Engineer: The target is the bacterial transcriptional regulatory protein AlgQ.

Target sequence: MHTLLIDDQVHSKALPDLITKLLTARQHSLILFQKLAALQQPSAPAAPVPHLLQRFRQTLVDYMALGLFEVFQALEDQPTDSPYRRARDLAQRGYARIARTTQAALAFHDRYDGDLSKVELAELSADLSQLGEQLAERIELEDRIVAAVRKSCDAIAA

Starting binder: MRRRRREARRELEEVFEEAARSGLPPRFRRIRRFFFKLFRRVPGEFPVFIKLLRLYLARKARRA

The predicted pose of the binder on its target:
């Protein structure tokens, strides 16, 4: 029997550790995104696009969920006088963007569920491009939050 | 609008009940509290976050 990490470890896990988890999950998703995008070029070598796509769909969900249910949740749980107040304020102002980018990721996830037809694969390049724009907006917000957390960590250590 | 809120709350409770029946710990109080804060801040976006939670828990149960 295995334990979900969502609930019991939020208070015990430092925000810098959660940021590291988020950035690792983001990197995994971005690597797969870039591989899929490169394979859309006419001269691309043969590759197992359906397999890579299913892996990307899975890591994309993991990445989105880590951001919301571990990082943003931990920021919301910060006390009023927390040294992480700046990062919490940034996250609180970003929920509309988080929701919009999550909706785009889940729509992509659903569209490429199961067996892929030639029609769906023909649309993959455009769908990846549109998703990439949403990922960039999410990353911009995440990077501002990460910078605020790191600045707070530096101040505490000093 | 009231119907949407009741449906969202019911769906969230169903997710936590399902997790409990699957043997996952009933330690979702922080996540439940977080979702009520999300509902206050972005109520129109609550269904997106519920869907993400379902997918996340399903993946964690598979790995567990």
């Amino acid at each position: 029997m295995h334990t979900l990490l969502i609930d019991d470890q939020v208070h015990s896990k430092a925000l810098p550790d959660l940021i590291t988890k988020l950035l690792t999950a983001r990197q995994h998703s971005l690597i797969l995104f870039q591989k899929l995008a490169a394979l859309q070029q006419p001269s691309a070598p043969a590759a197992p696009v359906p397999h890579l796509l299913q892996r990307f769909r899975q890591t994309l969900v993991d990445y989105m969920a880590l951001g919301l249910f571990e990082v943003f949740q931990a920021l919301e749980d910060q006390p009023t006088d927390s040294p992480y107040r700046r990062a919490r304020d940034l996250a609180q102002r970003g929920y509309a963007r988080i929701a919009r980018t999550t909706q785009a990721a889940l729509a992509f996830h659903d569209r490429y569920d199961g067996d892929l037809s030639k029609v769906e694969l023909a649309e993959l390049s455009a769908d990846l491009s549109q998703l990439g724009e949403q990922l960039a907006e999410r990353i911009e917000l995440e990077d501002r939050i990460v910078a605020a957390v790191r600045k707070s960590c530096d101040a505490i250590a000093a | 609008m009231r119907r949407r809120r009741r449906e969202a709350r019911r769906e969230l409770e169903e997710v936590f009940e399902e997790a409990a029946r699957s043997g996952l710990p009933p330690r979702f109080r922080r996540i439940r509290r977080f979702f009520f804060k999300l509902f206050r801040r972005v109520p129109g976006e609550f269904p997106v976050f519920i869907k993400l939670l379902r997918l996340y828990l399903a993946r964690k149960a598979r790995r567990a």

Every structure here is computed, and every outcome is a forecast of how binding would shift, not a laboratory result.

The first mutant makes two changes to the starting binder, which is the best design so far: tryptophan in place of Leu24, in a loop, and glutamine in place of Leu38, on helix 2. What do they do?

Analyst: This mutant is a far poorer predicted binder, so the starting design stays. Leu38 originally rests against the target's Tyr95, while Leu24 has no lasting contact with the target. With both changes made, the model can no longer place the binder with confidence. Swapping greasy Leu38 for polar glutamine probably weakens the contact with Tyr95, but the pair can't be separated.

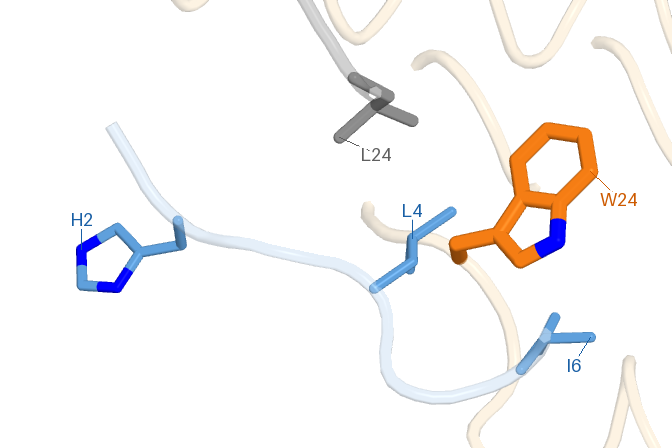
Tryptophan in place of the binder's Leu24, laid onto the earlier design's pose, near the target's His2, Leu4 and Ile6; the old side chain is gray, the new one orange and the target's residues blue. In every panel, a dashed line is a polar contact in that particular model; the text goes by what most predictions agree on, which may be fewer bonds.

Engineer: Next, leucine in place of Lys37 on helix 2, and valine in place of Leu53 on helix 3. Does either matter?

Analyst: Together they are expected to hurt, and neither is kept. Lys37 sits loosely near the target's Glu76 and Asp77; leucine rests on Glu76 instead. Valine still touches Phe69, as Leu53 did. Elsewhere, the binder's Arg63 loses its salt bridge with Asp62. One likely factor is that leucine brings no positive charge to an acidic patch.

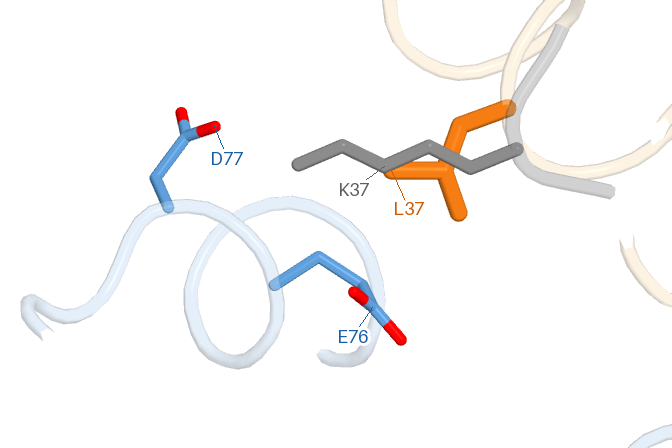
Leucine in place of the binder's Lys37, with the target's Glu76 and Asp77.

Engineer: This mutant puts aspartate in place of Phe35 on helix 2 and arginine in place of Leu57 on helix 3. How does it fare?

Analyst: It is predicted to destabilize the complex severely, and the best design so far is unchanged. Phe35 lies against the target's Phe69; Leu57 makes no steady contact with the target. After the changes, no reliable placement of the binder emerges. A charged aspartate is presumably a bad partner for Phe69, though the change at Leu57 may share the blame.

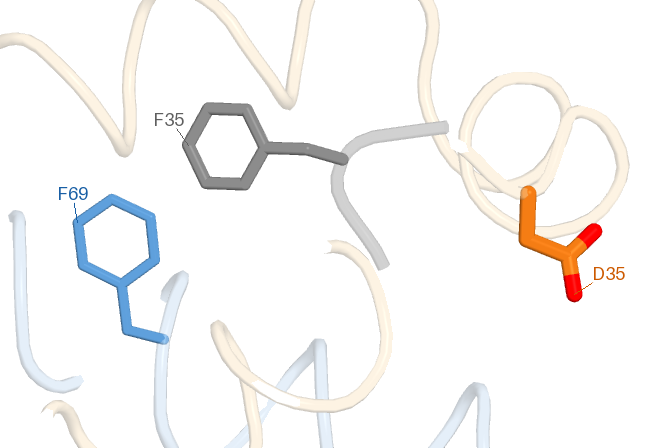
Aspartate in place of the binder's Phe35, laid onto the earlier design's pose, with the target's Phe69.

Engineer: What if Phe35 becomes arginine instead, with tyrosine in place of Leu55 on helix 3?

Analyst: Again the mutant is a far poorer predicted binder, and it is dropped. Phe35 loses its dependable contact with Phe69, and Leu55 its contacts with the target's Val61 and His109, because the binder's whole position becomes uncertain. Charge of either sign at position 35 seems unwelcome beside Phe69, but tyrosine at 55 could also contribute.

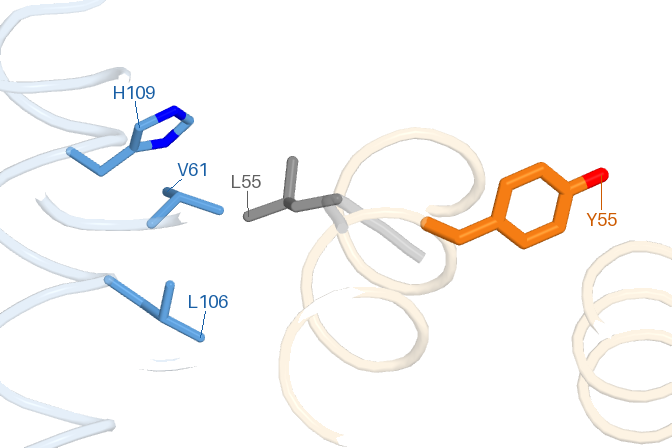
Tyrosine in place of the binder's Leu55, laid onto the earlier design's pose, with the target's Val61, Leu106 and His109.

Engineer: Two arginines change next: methionine in place of Arg27, in the loop before helix 2, and alanine in place of Arg59 on helix 3. What happens?

Analyst: Predicted binding is about level, so the best design so far remains in place. Arg27 touches the target's Asp7, and methionine finds no steady partner. Arg59 touches Gln58, Val61 and Asp62 and forms a salt bridge with Asp62; alanine barely reaches Asp62. The contacts alone would suggest a loss, and they don't explain why none is predicted.

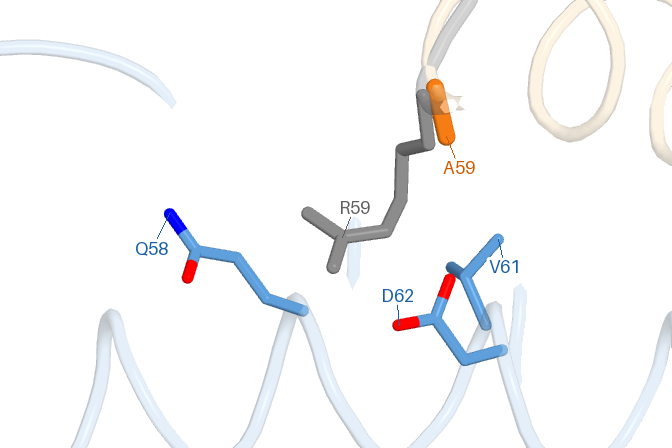
Alanine in place of the binder's Arg59, with the target's Gln58, Val61 and Asp62.

Engineer: Now three changes: alanine in place of Arg41 at the end of helix 2, phenylalanine in place of Tyr56 on helix 3, and glutamine in place of Ala64 at the chain's end. Is the mutant better?

Analyst: No, it is a poorer predicted binder and is not adopted. Arg41 pairs with the target's Glu76 and lies along Gln92 and Tyr95; alanine hardly reaches Tyr95. Phenylalanine keeps Tyr56's contacts with Ala65 and Phe69 but loses its hydrogen bond to Glu70. Position 64 has no steady contact either way. The lost polar links to two acidic residues may explain the decline, in shares that can't be assigned.

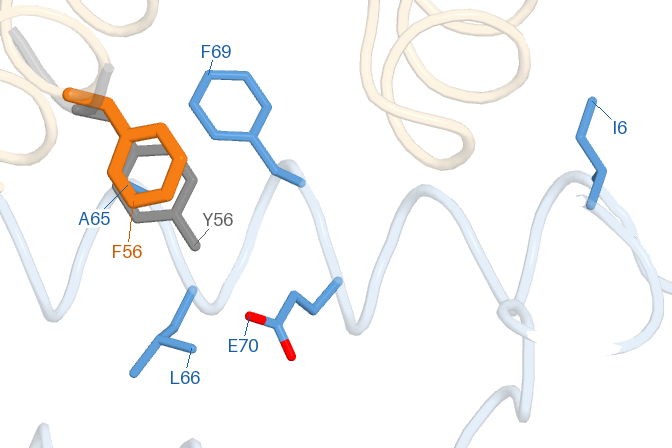
Phenylalanine in place of the binder's Tyr56, with the target's Ile6, Ala65, Leu66, Phe69 and Glu70.

Engineer: The next mutant has lysine in place of Arg27, leucine in place of Phe35, and asparagine in place of Glu45, which sits at the start of helix 3. What is the forecast?

Analyst: No real difference is expected, so these changes are not carried forward. Lysine swaps the contact with Asp7 for a faint one with Glu70. Leucine still covers Phe69, and asparagine still touches Ala99, as Glu45 did. Some contacts with Ile98 and Val61 disappear nearby. Leucine's greasy character probably lets it stand in for Phe35.

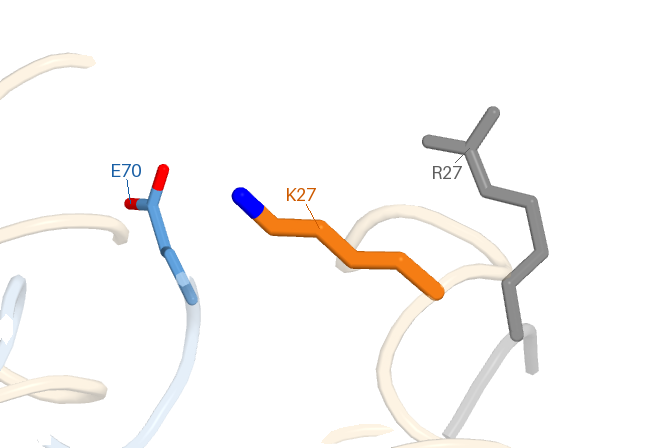
Lysine in place of the binder's Arg27, with the old binder laid onto the new pose and the target's Glu70 shown.

Engineer: Then two helix 3 residues shrink: alanine in place of Leu52 and alanine in place of Tyr56. How much does that matter?

Analyst: A great deal: the mutant is predicted to destabilize the complex strongly, and it is rejected. Leu52 fills a pocket lined by the target's Met64, Ala65, Leu68, Phe69, Thr102 and Leu106, while alanine only grazes some of them. At 56, alanine keeps Phe69 but gives up Ala65 and the hydrogen bond to Glu70. The likely cause is lost bulk in the middle of the interface, with the two changes inseparable.

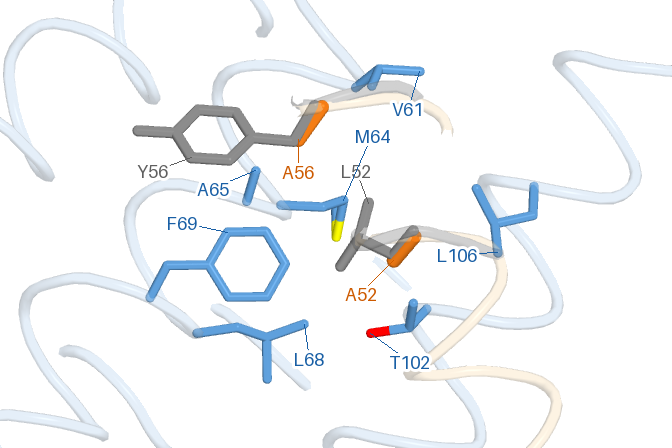
Alanine in place of the binder's Leu52 and Tyr56, with the target's Val61, Met64, Ala65, Leu68, Phe69, Thr102 and Leu106.

Engineer: A gentler change at the same spot: isoleucine in place of Leu52, together with leucine in place of Arg30 on helix 2. Does this one hold up?

Analyst: It is predicted to bind about as well as the best design so far, which is retained. Isoleucine keeps Ala65, Phe69, Thr102 and Leu106 but loses Met64 and Leu68. Arg30 had touched Val10 and His11, with a hydrogen bond to His11; leucine makes only weak contacts. Meanwhile, the binder's Arg27 gains hydrogen bonds to Gln73 and to the backbone of Phe69, which may offset the losses.

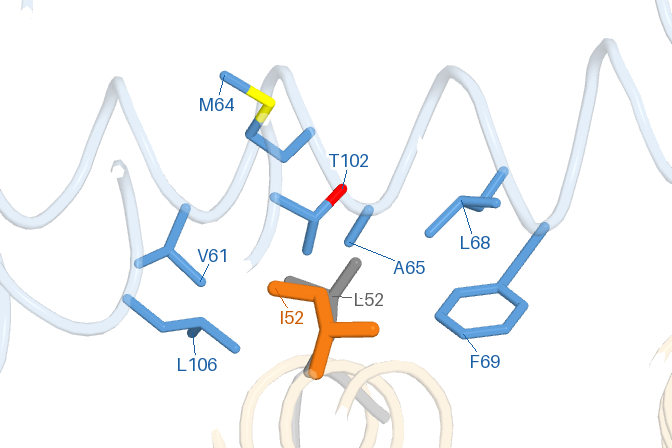
Isoleucine in place of the binder's Leu52, with the target's Val61, Met64, Ala65, Leu68, Phe69, Thr102 and Leu106.

Engineer: Two helix 2 phenylalanines are next: lysine in place of Phe28 and leucine in place of Phe34. What do the predictions say?

Analyst: The mutant is a far poorer predicted binder, and neither change is kept. Phe34 reaches the target's Leu68, Phe72, Gln73, Glu76 and Tyr95; Phe28 has no steady contact. Once both are altered, the binder has no trustworthy docked position. Leucine is smaller and not aromatic, so it may fill Phe34's place poorly, though lysine at 28 could be at fault too.

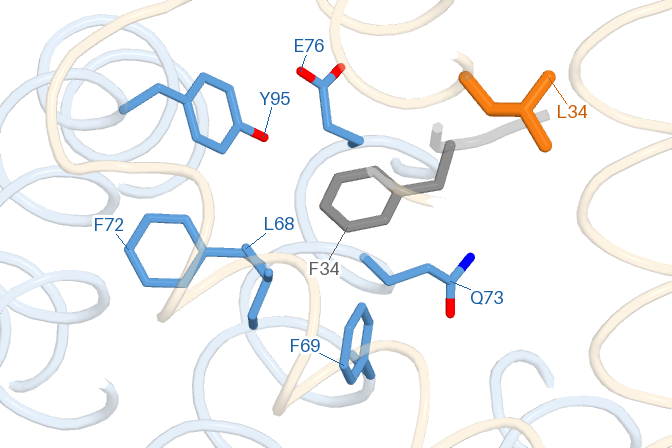
Leucine in place of the binder's Phe34, laid onto the earlier design's pose, with the target's Leu68, Phe69, Phe72, Gln73, Glu76 and Tyr95.

Engineer: This one puts glutamate in place of Arg30 and glutamine in place of Lys51 on helix 3. Where does it land?

Analyst: Far below the best design so far in predicted binding, so that design stands. Glutamate loses Arg30's contacts with Val10 and His11. Glutamine loses Lys51's contact with Leu106 and its salt bridge with Asp110. The binder also shifts, costing Arg33 its salt bridge with Asp77. Losing positive charge near the target's acids is a plausible reason, but the two changes are not tested apart.

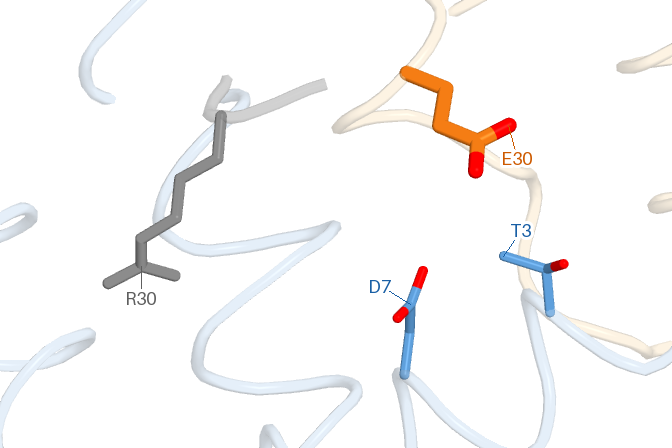
Glutamate in place of the binder's Arg30, with the old binder laid onto the new pose and the target's Thr3 and Asp7 shown.

Engineer: Three changes again: glycine in place of Phe34, glutamate in place of Lys37, and proline in place of Arg59. What comes of them?

Analyst: They are expected to hurt, and all three are discarded. Glycine leaves only a trace of contact with Gln73 where Phe34 had a broad set. Glutamate has no steady partner near Glu76 and Asp77, and proline loses the link to Asp62. The binder moves, and its Lys60 picks up a salt bridge with Asp62. That gain probably can't repay the loss of Phe34's large side chain.

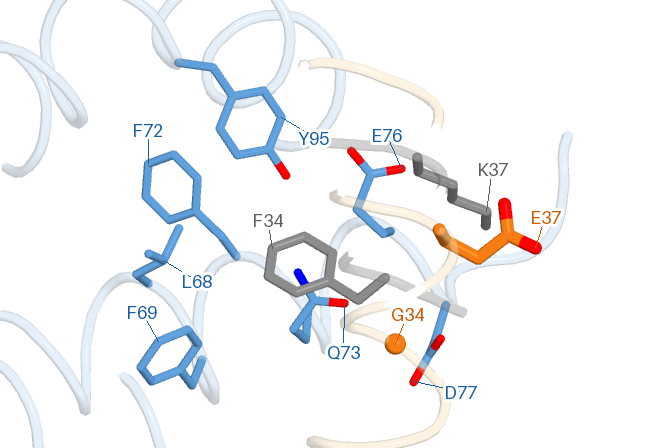
Glycine in place of the binder's Phe34 and glutamate in place of its Lys37, with the target's Leu68, Phe69, Phe72, Gln73, Glu76, Asp77 and Tyr95.

Engineer: Isoleucine returns in place of Leu52, now with lysine in place of Tyr56. Does the partner matter?

Analyst: This pairing is a far poorer predicted binder, and it goes no further. Isoleucine holds Met64, Ala65 and Thr102 but loses Leu68, Phe69 and Leu106. Lysine still touches Phe69, without Tyr56's contact with Ala65 or hydrogen bond to Glu70. Arg41 also loses its salt bridge with Glu76. Since isoleucine was tolerated alongside a different change, suspicion falls on lysine at 56, perhaps because it is not aromatic.

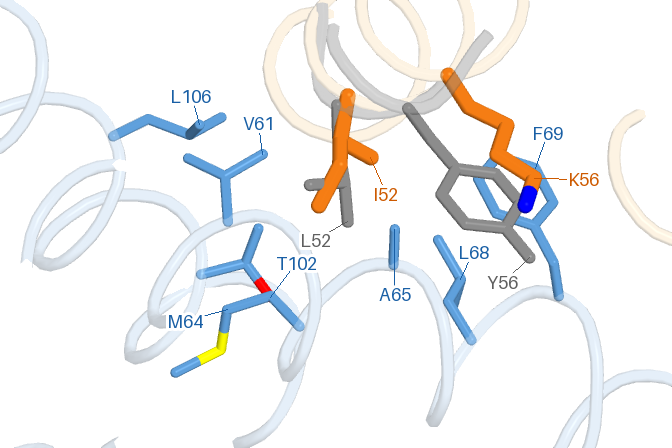
Isoleucine in place of the binder's Leu52 and lysine in place of its Tyr56, with the target's Val61, Met64, Ala65, Leu68, Phe69, Thr102 and Leu106.

Engineer: Next, glutamine in place of Arg41 and tryptophan in place of Glu45. What is the verdict?

Analyst: This mutant is a better predicted binder and becomes the best design so far, carrying both changes. Glutamine gives up the salt bridge with Glu76 and the contact with Gln92, keeping Tyr95. Tryptophan keeps Glu45's contact with Ala99 and adds Arg100 and Gln103. The wider reach of that large side chain probably outweighs what is lost at 41.

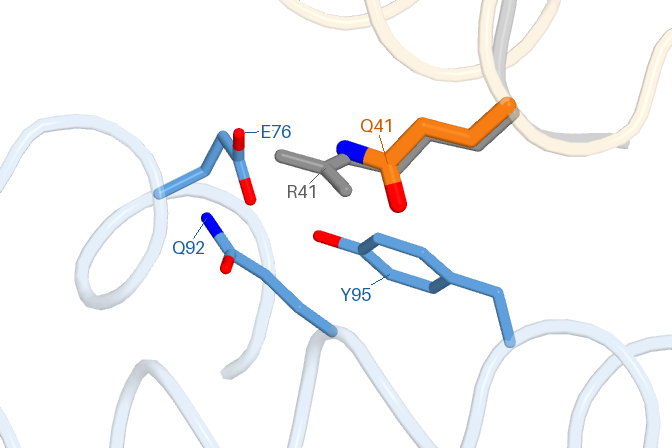
Glutamine in place of the binder's Arg41, with the target's Glu76, Gln92 and Tyr95.

Engineer: On that new background, alanine replaces Phe34 and aspartate replaces Tyr56. What follows?

Analyst: The complex is predicted to be strongly destabilized, so the best design so far holds. Phe34 now also touches Phe69, and Tyr56 still bonds to Glu70. With both replaced, the binder's placement becomes unreliable. Alanine removes aromatic bulk and aspartate sets a negative charge near Glu70; either could be responsible.

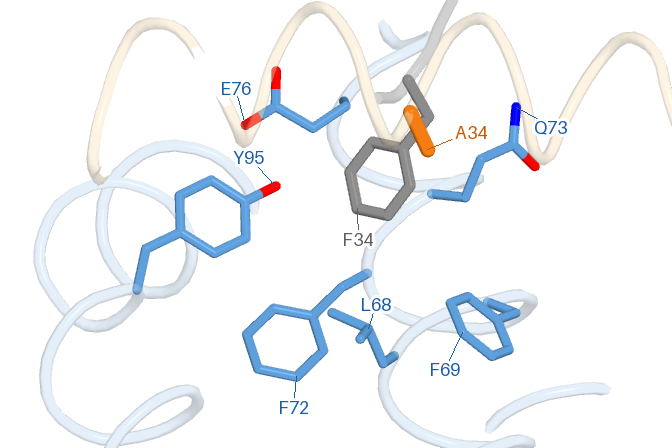
Alanine in place of the binder's Phe34, laid onto the earlier design's pose, with the target's Leu68, Phe69, Phe72, Gln73, Glu76 and Tyr95.

Engineer: Now the charged residues: arginine in place of Lys37, arginine in place of Lys51, and glutamate in place of Arg54 on helix 3. How does the mutant do?

Analyst: It is a much poorer predicted binder, and none of the changes is retained. Lys37 touches Glu76, and Lys51 touches Leu106 and pairs with Asp110; Arg54 has no steady contact. The modelled binder no longer has a dependable position. Two changes preserve charge and one reverses it, so glutamate at 54 is the natural suspect, but the contacts don't settle it.

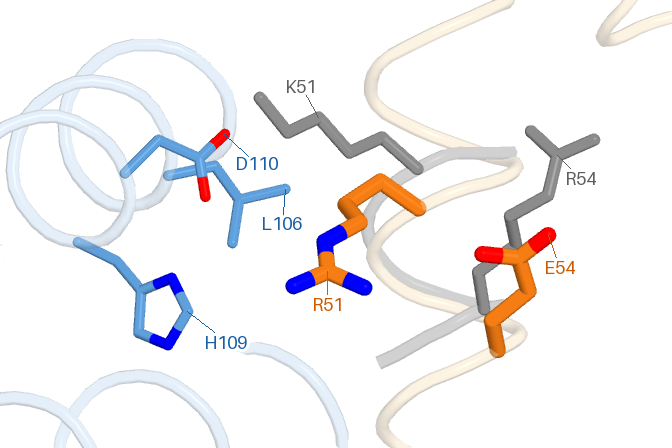
Arginine in place of the binder's Lys51 and glutamate in place of its Arg54, laid onto the earlier design's pose, with the target's Leu106, His109 and Asp110.

Engineer: Position 35 comes up again: methionine in place of Phe35, plus alanine in place of Arg62 on helix 3. What is expected?

Analyst: The pair is expected to help, and both changes join the best design so far. Methionine still lies against Phe69, and position 62 has no steady contact before or after. Nearby, Ile31 gains contact with Phe69 and Leu38 with Leu68. A greasy methionine evidently suits this spot in the model, though the gain can't be credited to it alone.

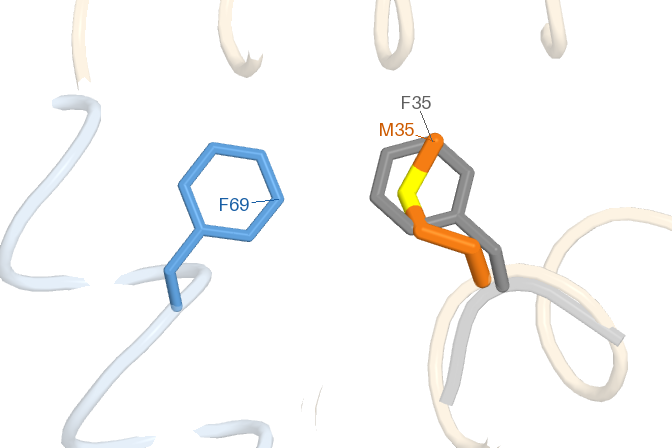
Methionine in place of the binder's Phe35, with the target's Phe69.

Engineer: Three changes follow: glutamate in place of Arg30, arginine in place of Gln41, which restores the original residue, and arginine in place of Lys51. Better or worse?

Analyst: Better: the mutant is predicted to stabilize the complex, and all three changes are carried forward. Glutamate gives up His11 and barely meets Gln73 and Asp77. Arginine at 41 regains the salt bridge with Glu76 and the contact with Gln92, while arginine at 51 keeps both Leu106 and Asp110. Arg27 gains hydrogen bonds to Gln73 and the backbone of Phe69. The restored charge pairing at 41 is a likely contributor.

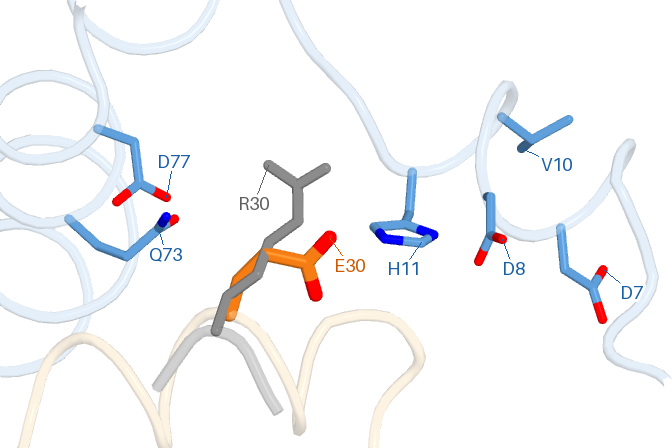
Glutamate in place of the binder's Arg30, with the target's Asp7, Asp8, Val10, His11, Gln73 and Asp77.

Engineer: One more mutant: glutamate in place of Pro26 in the loop, glutamine in place of Arg41, and leucine in place of Trp45. Does it improve on that?

Analyst: It is a poorer predicted binder, so the best design so far stays. Glutamine again loses Glu76 and Gln92. Leucine keeps Ala99 and Arg100 but drops the tryptophan's contacts with Ala96 and Gln103. Position 26 has no steady contact either way. Reduced reach at 45 and lost charge at 41 both plausibly count.

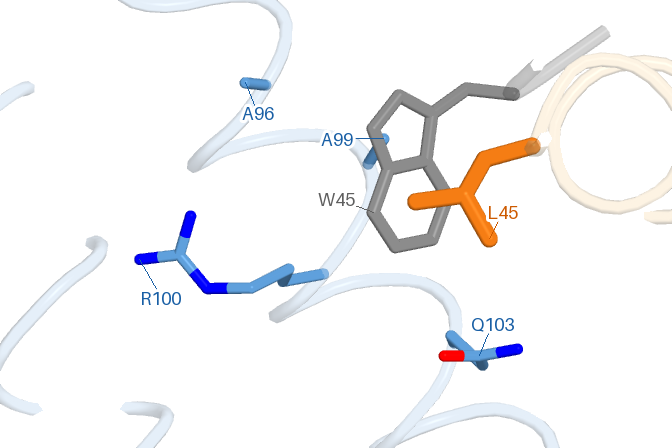
Leucine in place of the binder's Trp45, with the target's Ala96, Ala99, Arg100 and Gln103.

Engineer: Which design finishes as the overall best?

Analyst: The one with glutamate at 30, methionine at 35, tryptophan at 45, arginine at 51 and alanine at 62. It is a far better predicted binder than the starting design.

Final binder: MRRRRREARRELEEVFEEAARSGLPPRFREIRRFMFKLFRRVPGWFPVFIRLLRLYLARKAARA

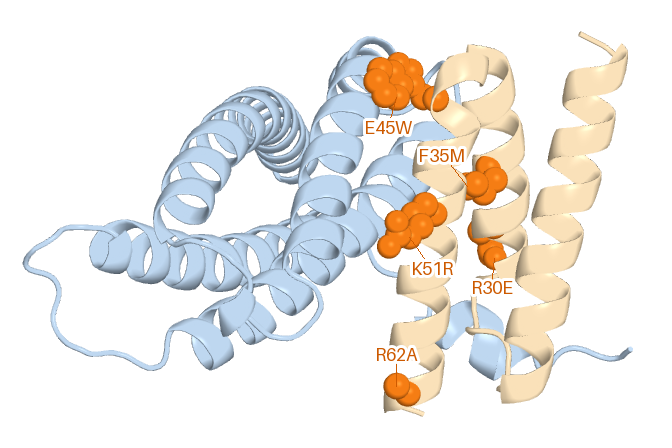
The whole final complex, with the target pale blue, the binder pale orange, and the side chains that differ from the start shown as orange spheres.

Engineer: So what does this target want from a binder?

Analyst: The predictions favor a greasy core ringed by positive charge. At the core, Leu52 sits among Met64, Ala65, Leu68, Phe69 and Thr102. Isoleucine there is tolerated in one pairing, while alanine appears only in a mutant that fails badly. Phe34 covers Leu68, Phe69, Phe72 and Tyr95, and every mutant with leucine, glycine or alanine there does worse, always alongside other changes. Position 35, facing Phe69, accepts leucine or methionine, but both mutants with a charge there fare far worse. Tyr56 combines an aromatic contact with a hydrogen bond to Glu70, and no mutant that replaces it holds up.

At the edge, position 45 favors a broad side chain: tryptophan reaches Ala96, Ala99, Arg100 and Gln103, and leucine covers less.

Around the core, the target's acids favor basic partners: Lys37 for Asp77, Arg41 for Glu76 and Arg51 for Asp110. Glutamine at 41 appears in one better mutant, so arginine there is a preference, not a requirement. Arg59 pairs with Asp62 but looks dispensable, since alanine there costs nothing predicted. Position 30 is also forgiving, as glutamate there is part of the final design.

What to avoid is charge against Phe69, small residues in the core, and giving up several basic partners at once. Most changes were tried in company, so these are leanings, not proven rules for single positions.